Target, a DUF306 domain-containing protein from Sphingomonadales (possibly one domain of it): MKKCTAFSAAALTAAFLALAGCTGDTATRPPAEVPPPAASGLSGTSWKLVNFQSSDDAQGTATPGEGRSYTLEFGADGALAMQLDCNRGRATYAAGASNALTIGPVASTRALCPQPDIGQTLAARLPDVASYTLRDGHLFLALKMDGGIFEFAPL

Starting design, a 64-residue minibinder: DDEDFDAMEELLKAIGIDDWSDLDADYVVVAADNDDGNIVAELEDKDGRVLYYMVNGKLYEVAQ

Backbone model:
Amino acid sequence: MKKCTAFSAAALTAAFLALAGCTGDTATRPPAEVPPPAASGLSGTSWKLVNFQSSDDAQGTATPGEGRSYTLEFGADGALAMQLDCNRGRATYAAGASNALTIGPVASTRALCPQPDIGQTLAARLPDVASYTLRDGHLFLALKMDGGIFEFAPL
Amino acid sequence: DDEDFDAMEELLKAIGIDDWSDLDADYVVVAADNDDGNIVAELEDKDGRVLYYMVNGKLYEVAQ
């Protein structure tokens, strides 16, 4: 009789030649196929906005209004969660070599918060971030084309 | 909280985008309540111009 699988003898069972053995985590992790070593230092960290320093002297420095809170939380999976005072936002981020940082489009709520409210500026400019610096316990996000620098303190 | 983001996601799906991470960075997605208390989701371009909005499950395209 037939044994199913005649070749079951696929003894070769033993040999998936191209075993490539899926490196374990086939979880389709996005292209950041192997998370960079902790060189970025962002994953798992949370920050609150201290100021925005525009490189254009005409715009000057903006700071959160009294009692306002603007925060970023960098998730381990590339998620970026944010509080924009009375609003909330989320985006994705990817840290790269030489402190490169890319932030994707921001989705956010748009309730009317008490003035002054810098949250719209933060949400609108985050996708323009090109790099980050961790210094003296603070996080600095620099915008492309000298657009300015956001400074954050740790939560 | 989750309702606002659900509405934004519905808008994106209605225009053929399955996930916000697939949205071009030149666009912004937002949600807010209108005067009747319904959630309105909007897709805006980088200049703040509304291109689409969705309210009560119906998608509207803003004339250009």

The site centred on an exposed target strand running through Ala107, Ser108 and Thr109, flanked by the loop residues Pro105 and Arg110, with Arg88, Gly89 and Arg90 on another strand. The binder's first strand paired with it through backbone hydrogen bonds from Val29 and Ala31. Its first helix contributed Asp4, Phe5 and Met8, and a loop added Trp20 and Leu23. The binder's Asp1 and Glu44 formed salt bridges to the target's Arg88 and Arg110, respectively.

Every structure and outcome here came from a prediction model, so effects on binding are plausible guesses and not measurements. Each mutant was compared with the reference, the best design up to that point.

## Mutant 1: D1S

D1S scored level with the starting design, which remained the reference. At the binder's N-terminus, Asp1 had rested against the target's Arg88 and formed a salt bridge with it, whereas serine only grazed Arg88 and Thr109. An ion pair on a chain end, where water competes for both charges, was probably worth little.

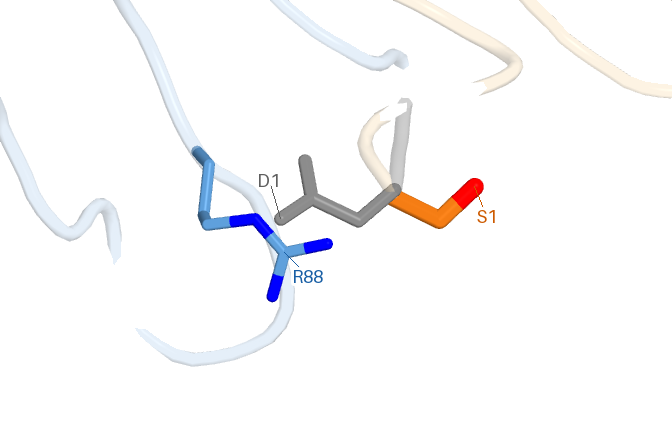
D1S beside the target's Arg88, with the old side chain in gray, the new one in orange and target residues in blue. Each close-up shows one of several predicted models, with close polar atoms joined by dashes; the discussion ignores those that don't recur across predictions.

## Mutant 2: D24L

D24L was inferior by the score and was dropped. The binder's Asp24, in a loop, had only brushed the target's Pro105, yet with leucine the model could not place the binder reliably. So faint a contact did not explain the loss. Aspartate may have helped shape the loop.

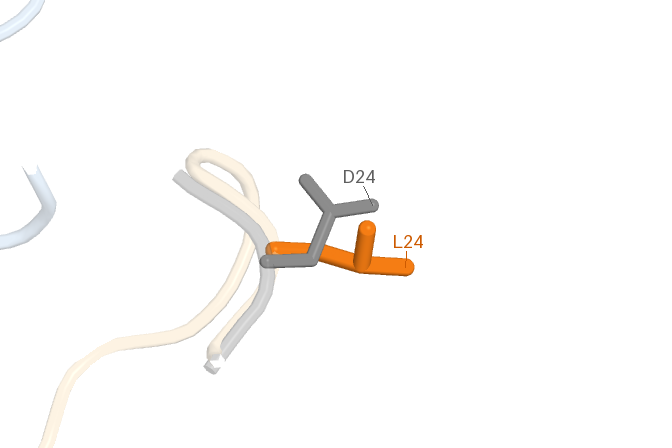
D24L, with no target residue close enough to be drawn.

## Mutant 3: F5L

By the score, F5L was far inferior. Phe5, on the binder's first helix, had lain across the target's Arg88, Gly89, Arg90 and Ala107, and the leucine mutant had no dependable binding position. Glycine and alanine leave a shallow floor that suits a flat ring, and leucine, though hydrophobic, presumably could not cover it.

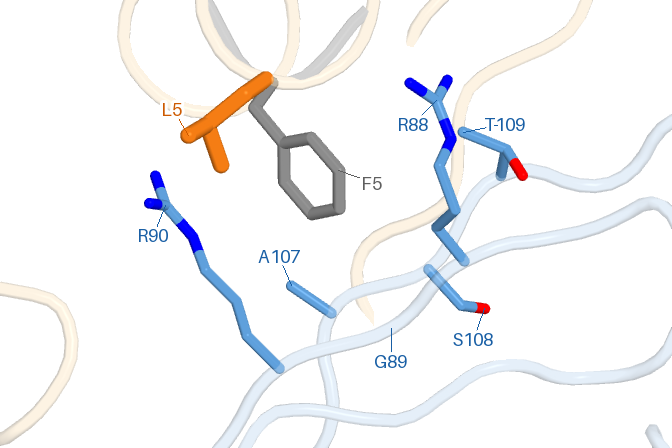
F5L, laid onto the earlier design's pose, with the target's Arg88 to Arg90 and Ala107 to Thr109.

## Mutant 4: A32Y

A32Y proved superior by the score and became the reference. On the binder's first strand, both alanine and tyrosine touched the target's Arg110, but a ring likely offered the long arginine side chain more surface. Elsewhere, the binder's Val29 gained a backbone hydrogen bond to the target's Val106, extending the strand pairing, while its Trp20 lost contact with Arg90.

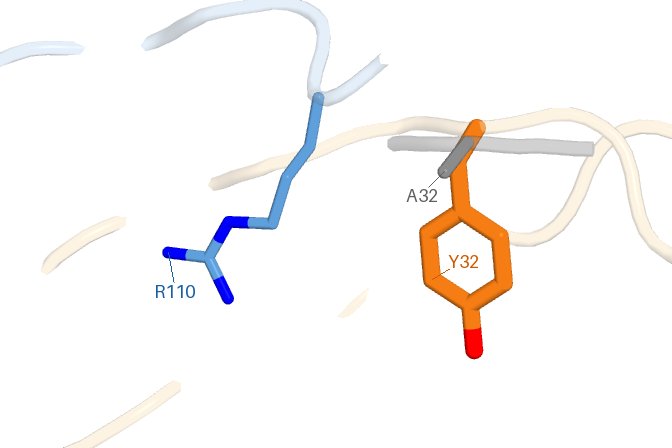
A32Y next to the target's Arg110.

## Mutant 5: L23M

The score did not separate L23M from the reference, so leucine stayed. Either side chain at this binder loop position sat against the target's Pro105, as expected for two hydrophobic residues of similar size. The backbone bond between the binder's Val29 and the target's Val106 disappeared without an evident net cost.

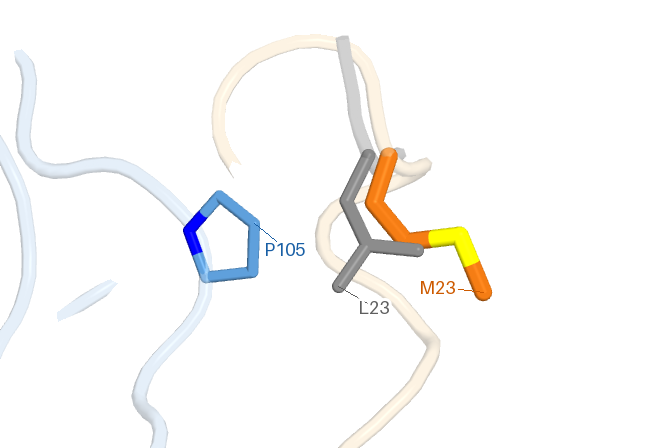
L23M beside the target's Pro105.

## Mutant 6: F5K

F5K came out far inferior by the score. The binder lost the ring that had covered the target's Gly89 and Ala107, and it could no longer be docked with confidence. Lysine lacks a flat face, and its positive charge would also have been unwelcome between the target's Arg88 and Arg90.

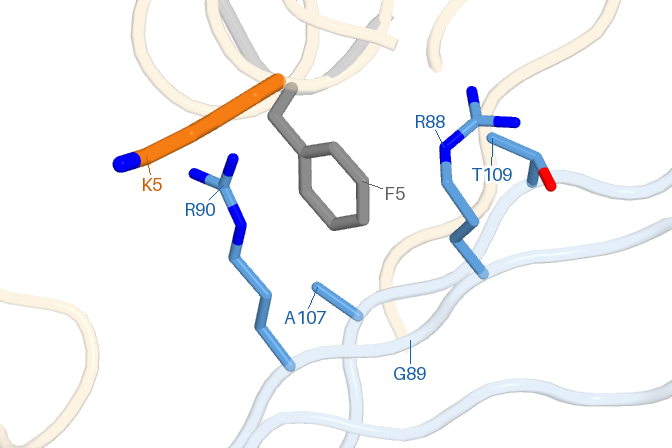
F5K, laid onto the earlier design's pose, with the target's Arg88 to Arg90, Ala107 and Thr109.

## Mutant 7: E44L

With E44L, the design was inferior by the score. Glu44 had reached from the binder's second strand to form a salt bridge with the target's Arg110, which leucine hardly met. This ion pair seemed to matter more than the terminal one, perhaps because a strand held it in place.

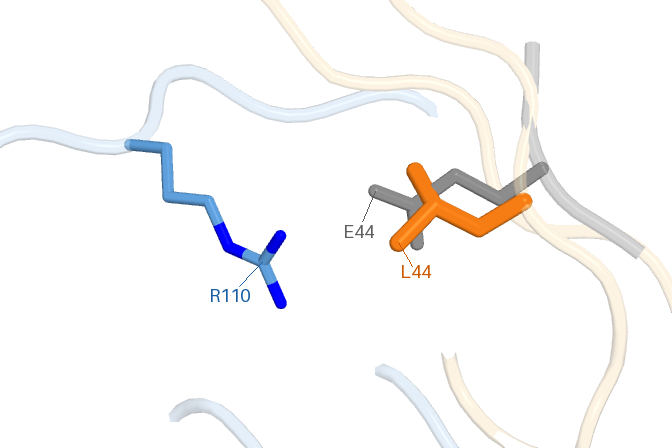
E44L near the target's Arg110.

## Mutant 8: Y32E

The score marked Y32E as inferior, and tyrosine was retained. The binder's Tyr32 had pressed against the target's Arg110, while glutamate made only a glancing contact and no salt bridge. An opposite charge was apparently no substitute for packing here, possibly because the binder's Glu44 already supplied one.

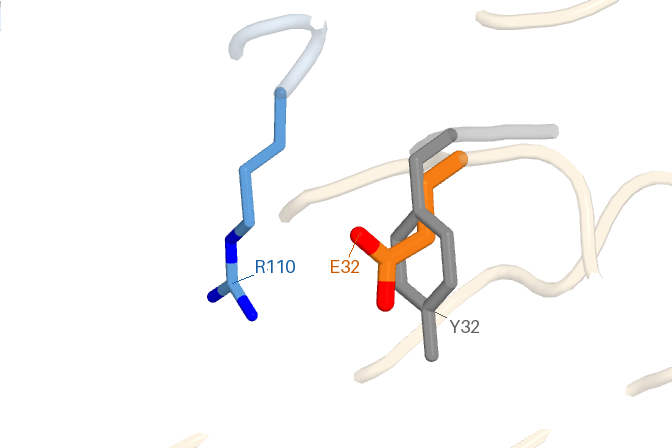
Y32E alongside the target's Arg110.

## Mutant 9: D1N and Y27K

Together, D1N and Y27K were inferior by the score. In this reference the binder's Asp1 only skimmed the target's Arg88, and asparagine kept no consistent contact. At binder loop position 27, tyrosine and lysine both just reached the target's Pro105. These small differences did not account for the outcome, and neither swap could be blamed alone.

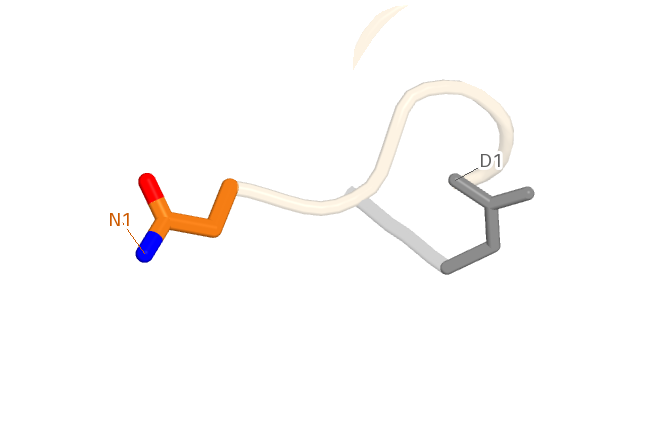
D1N, with the old binder laid onto the new pose and no target residue near enough to be drawn.

## Mutant 10: A31T

A31T was also inferior by the score. Threonine preserved the backbone hydrogen bonds from the binder's first strand to the target's Ser108 and Arg110, so the contacts gave no clear reason. Its branched, polar side chain may have fitted less comfortably than alanine's methyl group where the strands met.

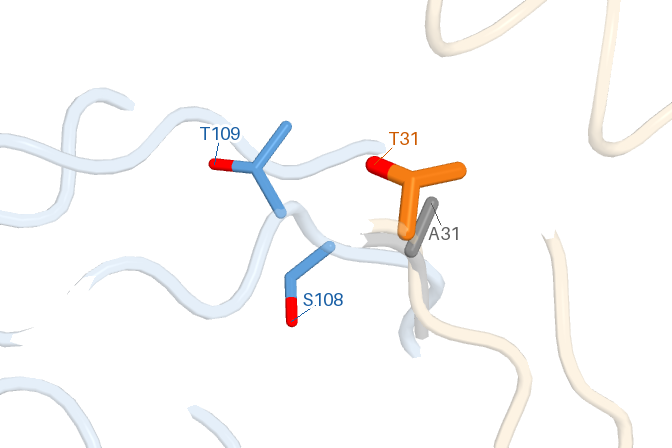
A31T with the target's Ser108 and Thr109.

## Mutant 11: M8S

The M8S mutant was far inferior by the score. Met8 had extended from the binder's first helix onto the target's Ala107 and Ser108, and with serine the model found no convincing arrangement of the complex. A short polar side chain probably left a gap beside Phe5, in the hydrophobic layer covering the target strand.

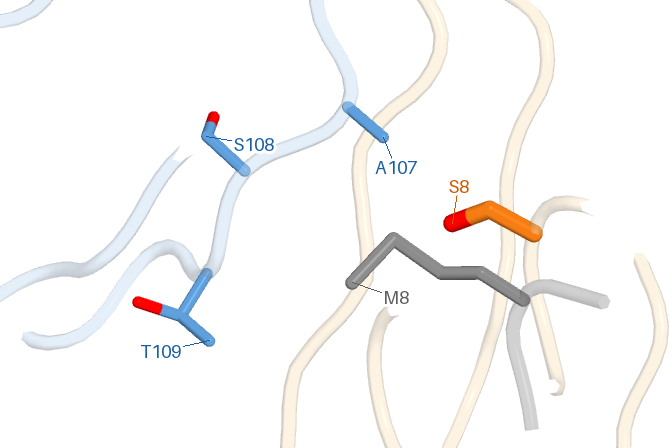
M8S with the target's Ala107, Ser108 and Thr109.

## Mutant 12: F5H and L23R

Combining F5H with L23R gave a design far inferior by the score. The binder's Phe5 had covered the target's Gly89 patch and its Leu23 had met Pro105, but the double mutant's placement was uncertain. Both swaps made hydrophobic contacts more polar. Earlier results at position 5 made histidine a suspect, although its effect could not be separated from arginine's.

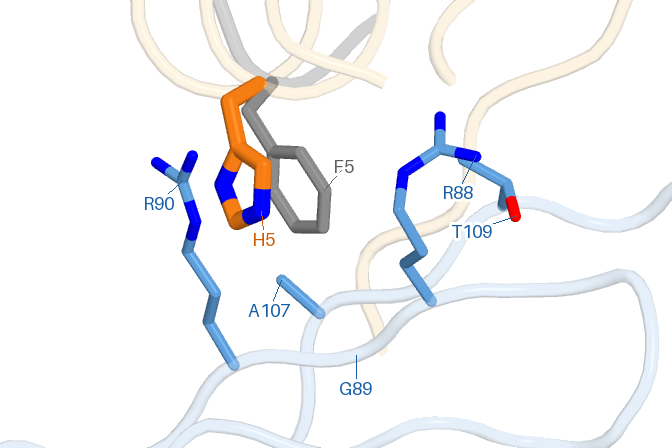
F5H, laid onto the earlier design's pose, among the target's Arg88 to Arg90, Ala107 and Thr109.

## Mutant 13: D22K and A25K

The pair D22K and A25K was superior by the score, and both joined Tyr32 in the reference. Binder loop position 22 had no lasting target contact before or after. Ala25 had scarcely reached the target's Pro105 and Pro127, whereas Lys25 lay along Gly104 and both prolines and hydrogen-bonded to the Pro127 backbone. Lysine's hydrocarbon stem and polar tip suited that surface, but a contribution from Lys22, which also reduced the loop's negative charge, remained possible.

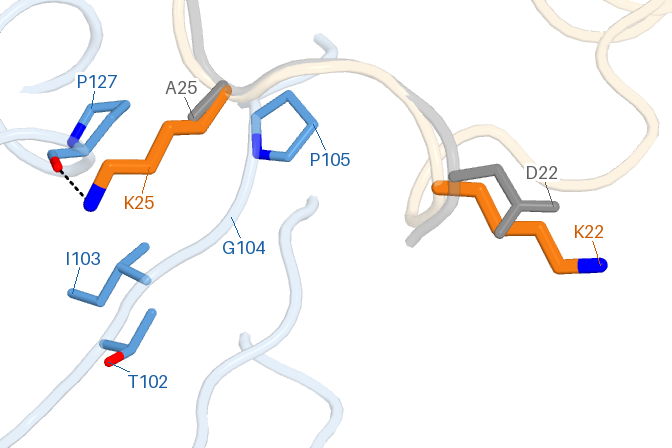
A25K and D22K, with the target's Thr102 to Pro105 and Pro127.

## Mutant 14: V28M

By the score, V28M was superior, and it was carried forward. Val28, on the binder's first strand, had made only marginal contact with the target's Val106 and Arg110. Methionine settled against Val106, suggesting that a longer, flexible side chain reached hydrophobic surface that valine had left uncovered.

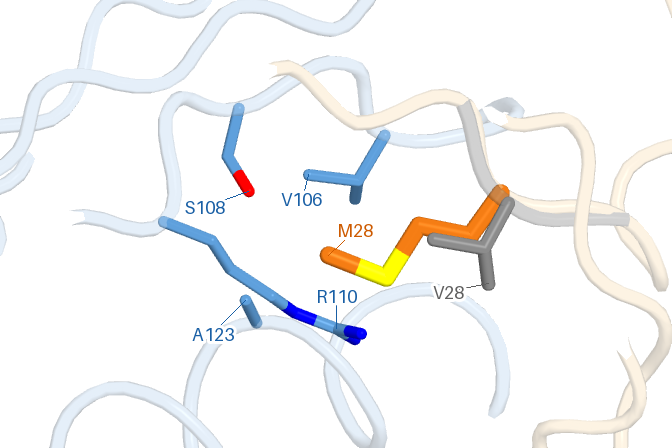
V28M with the target's Val106, Ser108, Arg110 and Ala123.

## Mutant 15: D1T and E44D

D1T with E44D was far inferior by the score. The binder's Asp1 had leaned on the target's Arg88, which threonine only brushed. Asp44 kept the salt bridge to the target's Arg110, and the binder's Met28 even gained contact with Ala123, so the contacts poorly explained so large a loss. The shorter acid may have strained the pairing, but neither swap was tested alone.

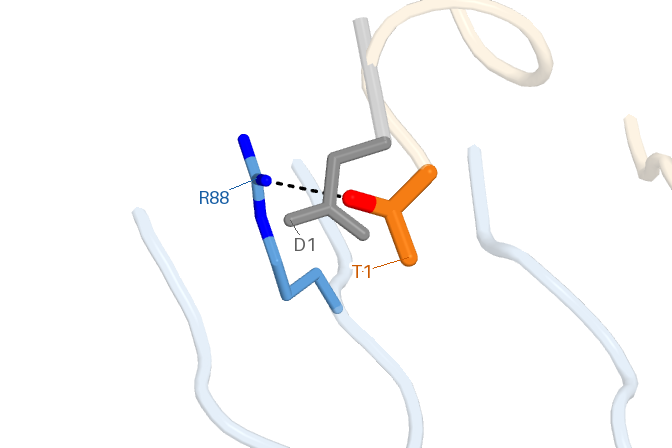
D1T near the target's Arg88.

## Mutant 16: F5D

The score rated F5D far inferior, and the model lost confidence in where the binder sat. Aspartate might have complemented the target's Arg88 and Arg90, but it could not cover Gly89 and Ala107 as Phe5 had. With leucine and lysine also faring badly, the binder appeared to need a broad nonpolar ring here.

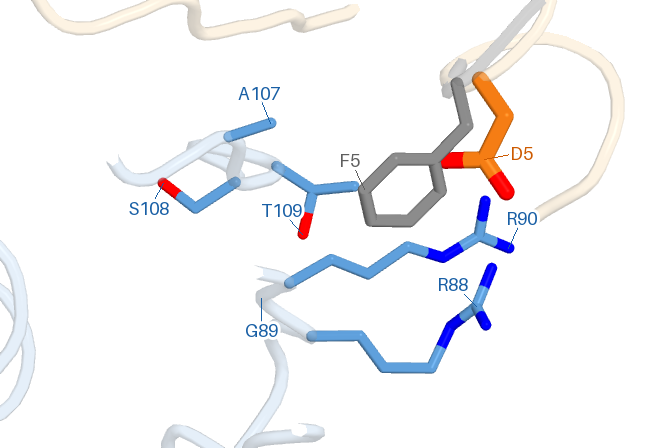
F5D, laid onto the earlier design's pose, with the target's Arg88 to Arg90 and Ala107 to Thr109.

## Mutant 17: L23M

On the reference now carrying Lys22, Lys25 and Met28, L23M was superior by the score and was kept. Methionine touched the target's Pro105 more lightly than leucine had, but the binder's Trp20 gained a hydrogen bond to the Pro105 backbone and packed against Val106. The binder's Asp2 lost a salt bridge to the target's Arg90. The benefit was probably indirect, and since this swap had earlier been neutral, it may have depended on the altered neighbours.

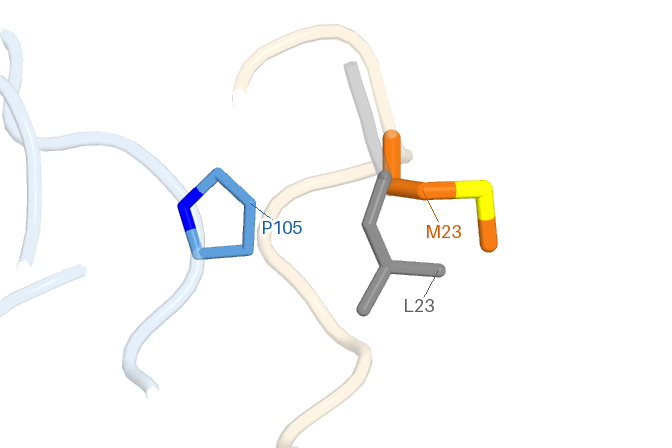
L23M adjacent to the target's Pro105.

## What the predictions favored

The best design overall combined D22K, L23M, A25K, V28M and A32Y. It was far superior to the start by the score, and its interface was predicted with confidence.

Final design: DDEDFDAMEELLKAIGIDDWSKMDKDYMVVAYDNDDGNIVAELEDKDGRVLYYMVNGKLYEVAQ

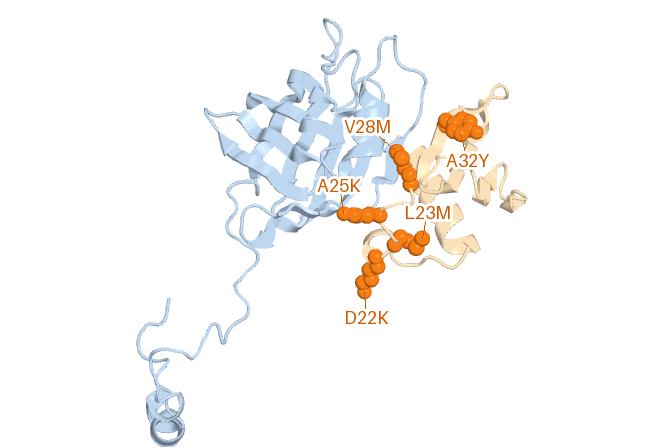
The whole final complex, with the target pale blue, the binder pale orange and side chains that differ from the start as orange spheres.

The predictions favored a binder strand paired with the target's Val106, Ser108 and Arg110 through the backbones of Val29 and Ala31, with alanine preferred to threonine at 31. Above it, the binder's helix needed Phe5 over the target's Gly89 and Ala107, and a long hydrophobic side chain like Met8 beside it. The target's Arg110 was best served by a ring at binder position 32 and glutamate at 44.

Toward the target's Pro105, Val106 and Pro127, the model preferred long side chains: Met28 for hydrophobic reach, Lys25 (tested only with Lys22) for packing and a backbone hydrogen bond, and, in that setting, Met23 alongside Trp20. The salt bridge from the binder's Asp1 looked dispensable. The predictions argued against replacing Phe5 with aliphatic or charged residues, putting a small polar residue at 8, trading the ring at 32 for an acid, or exchanging Asp24 or Glu44 for leucine.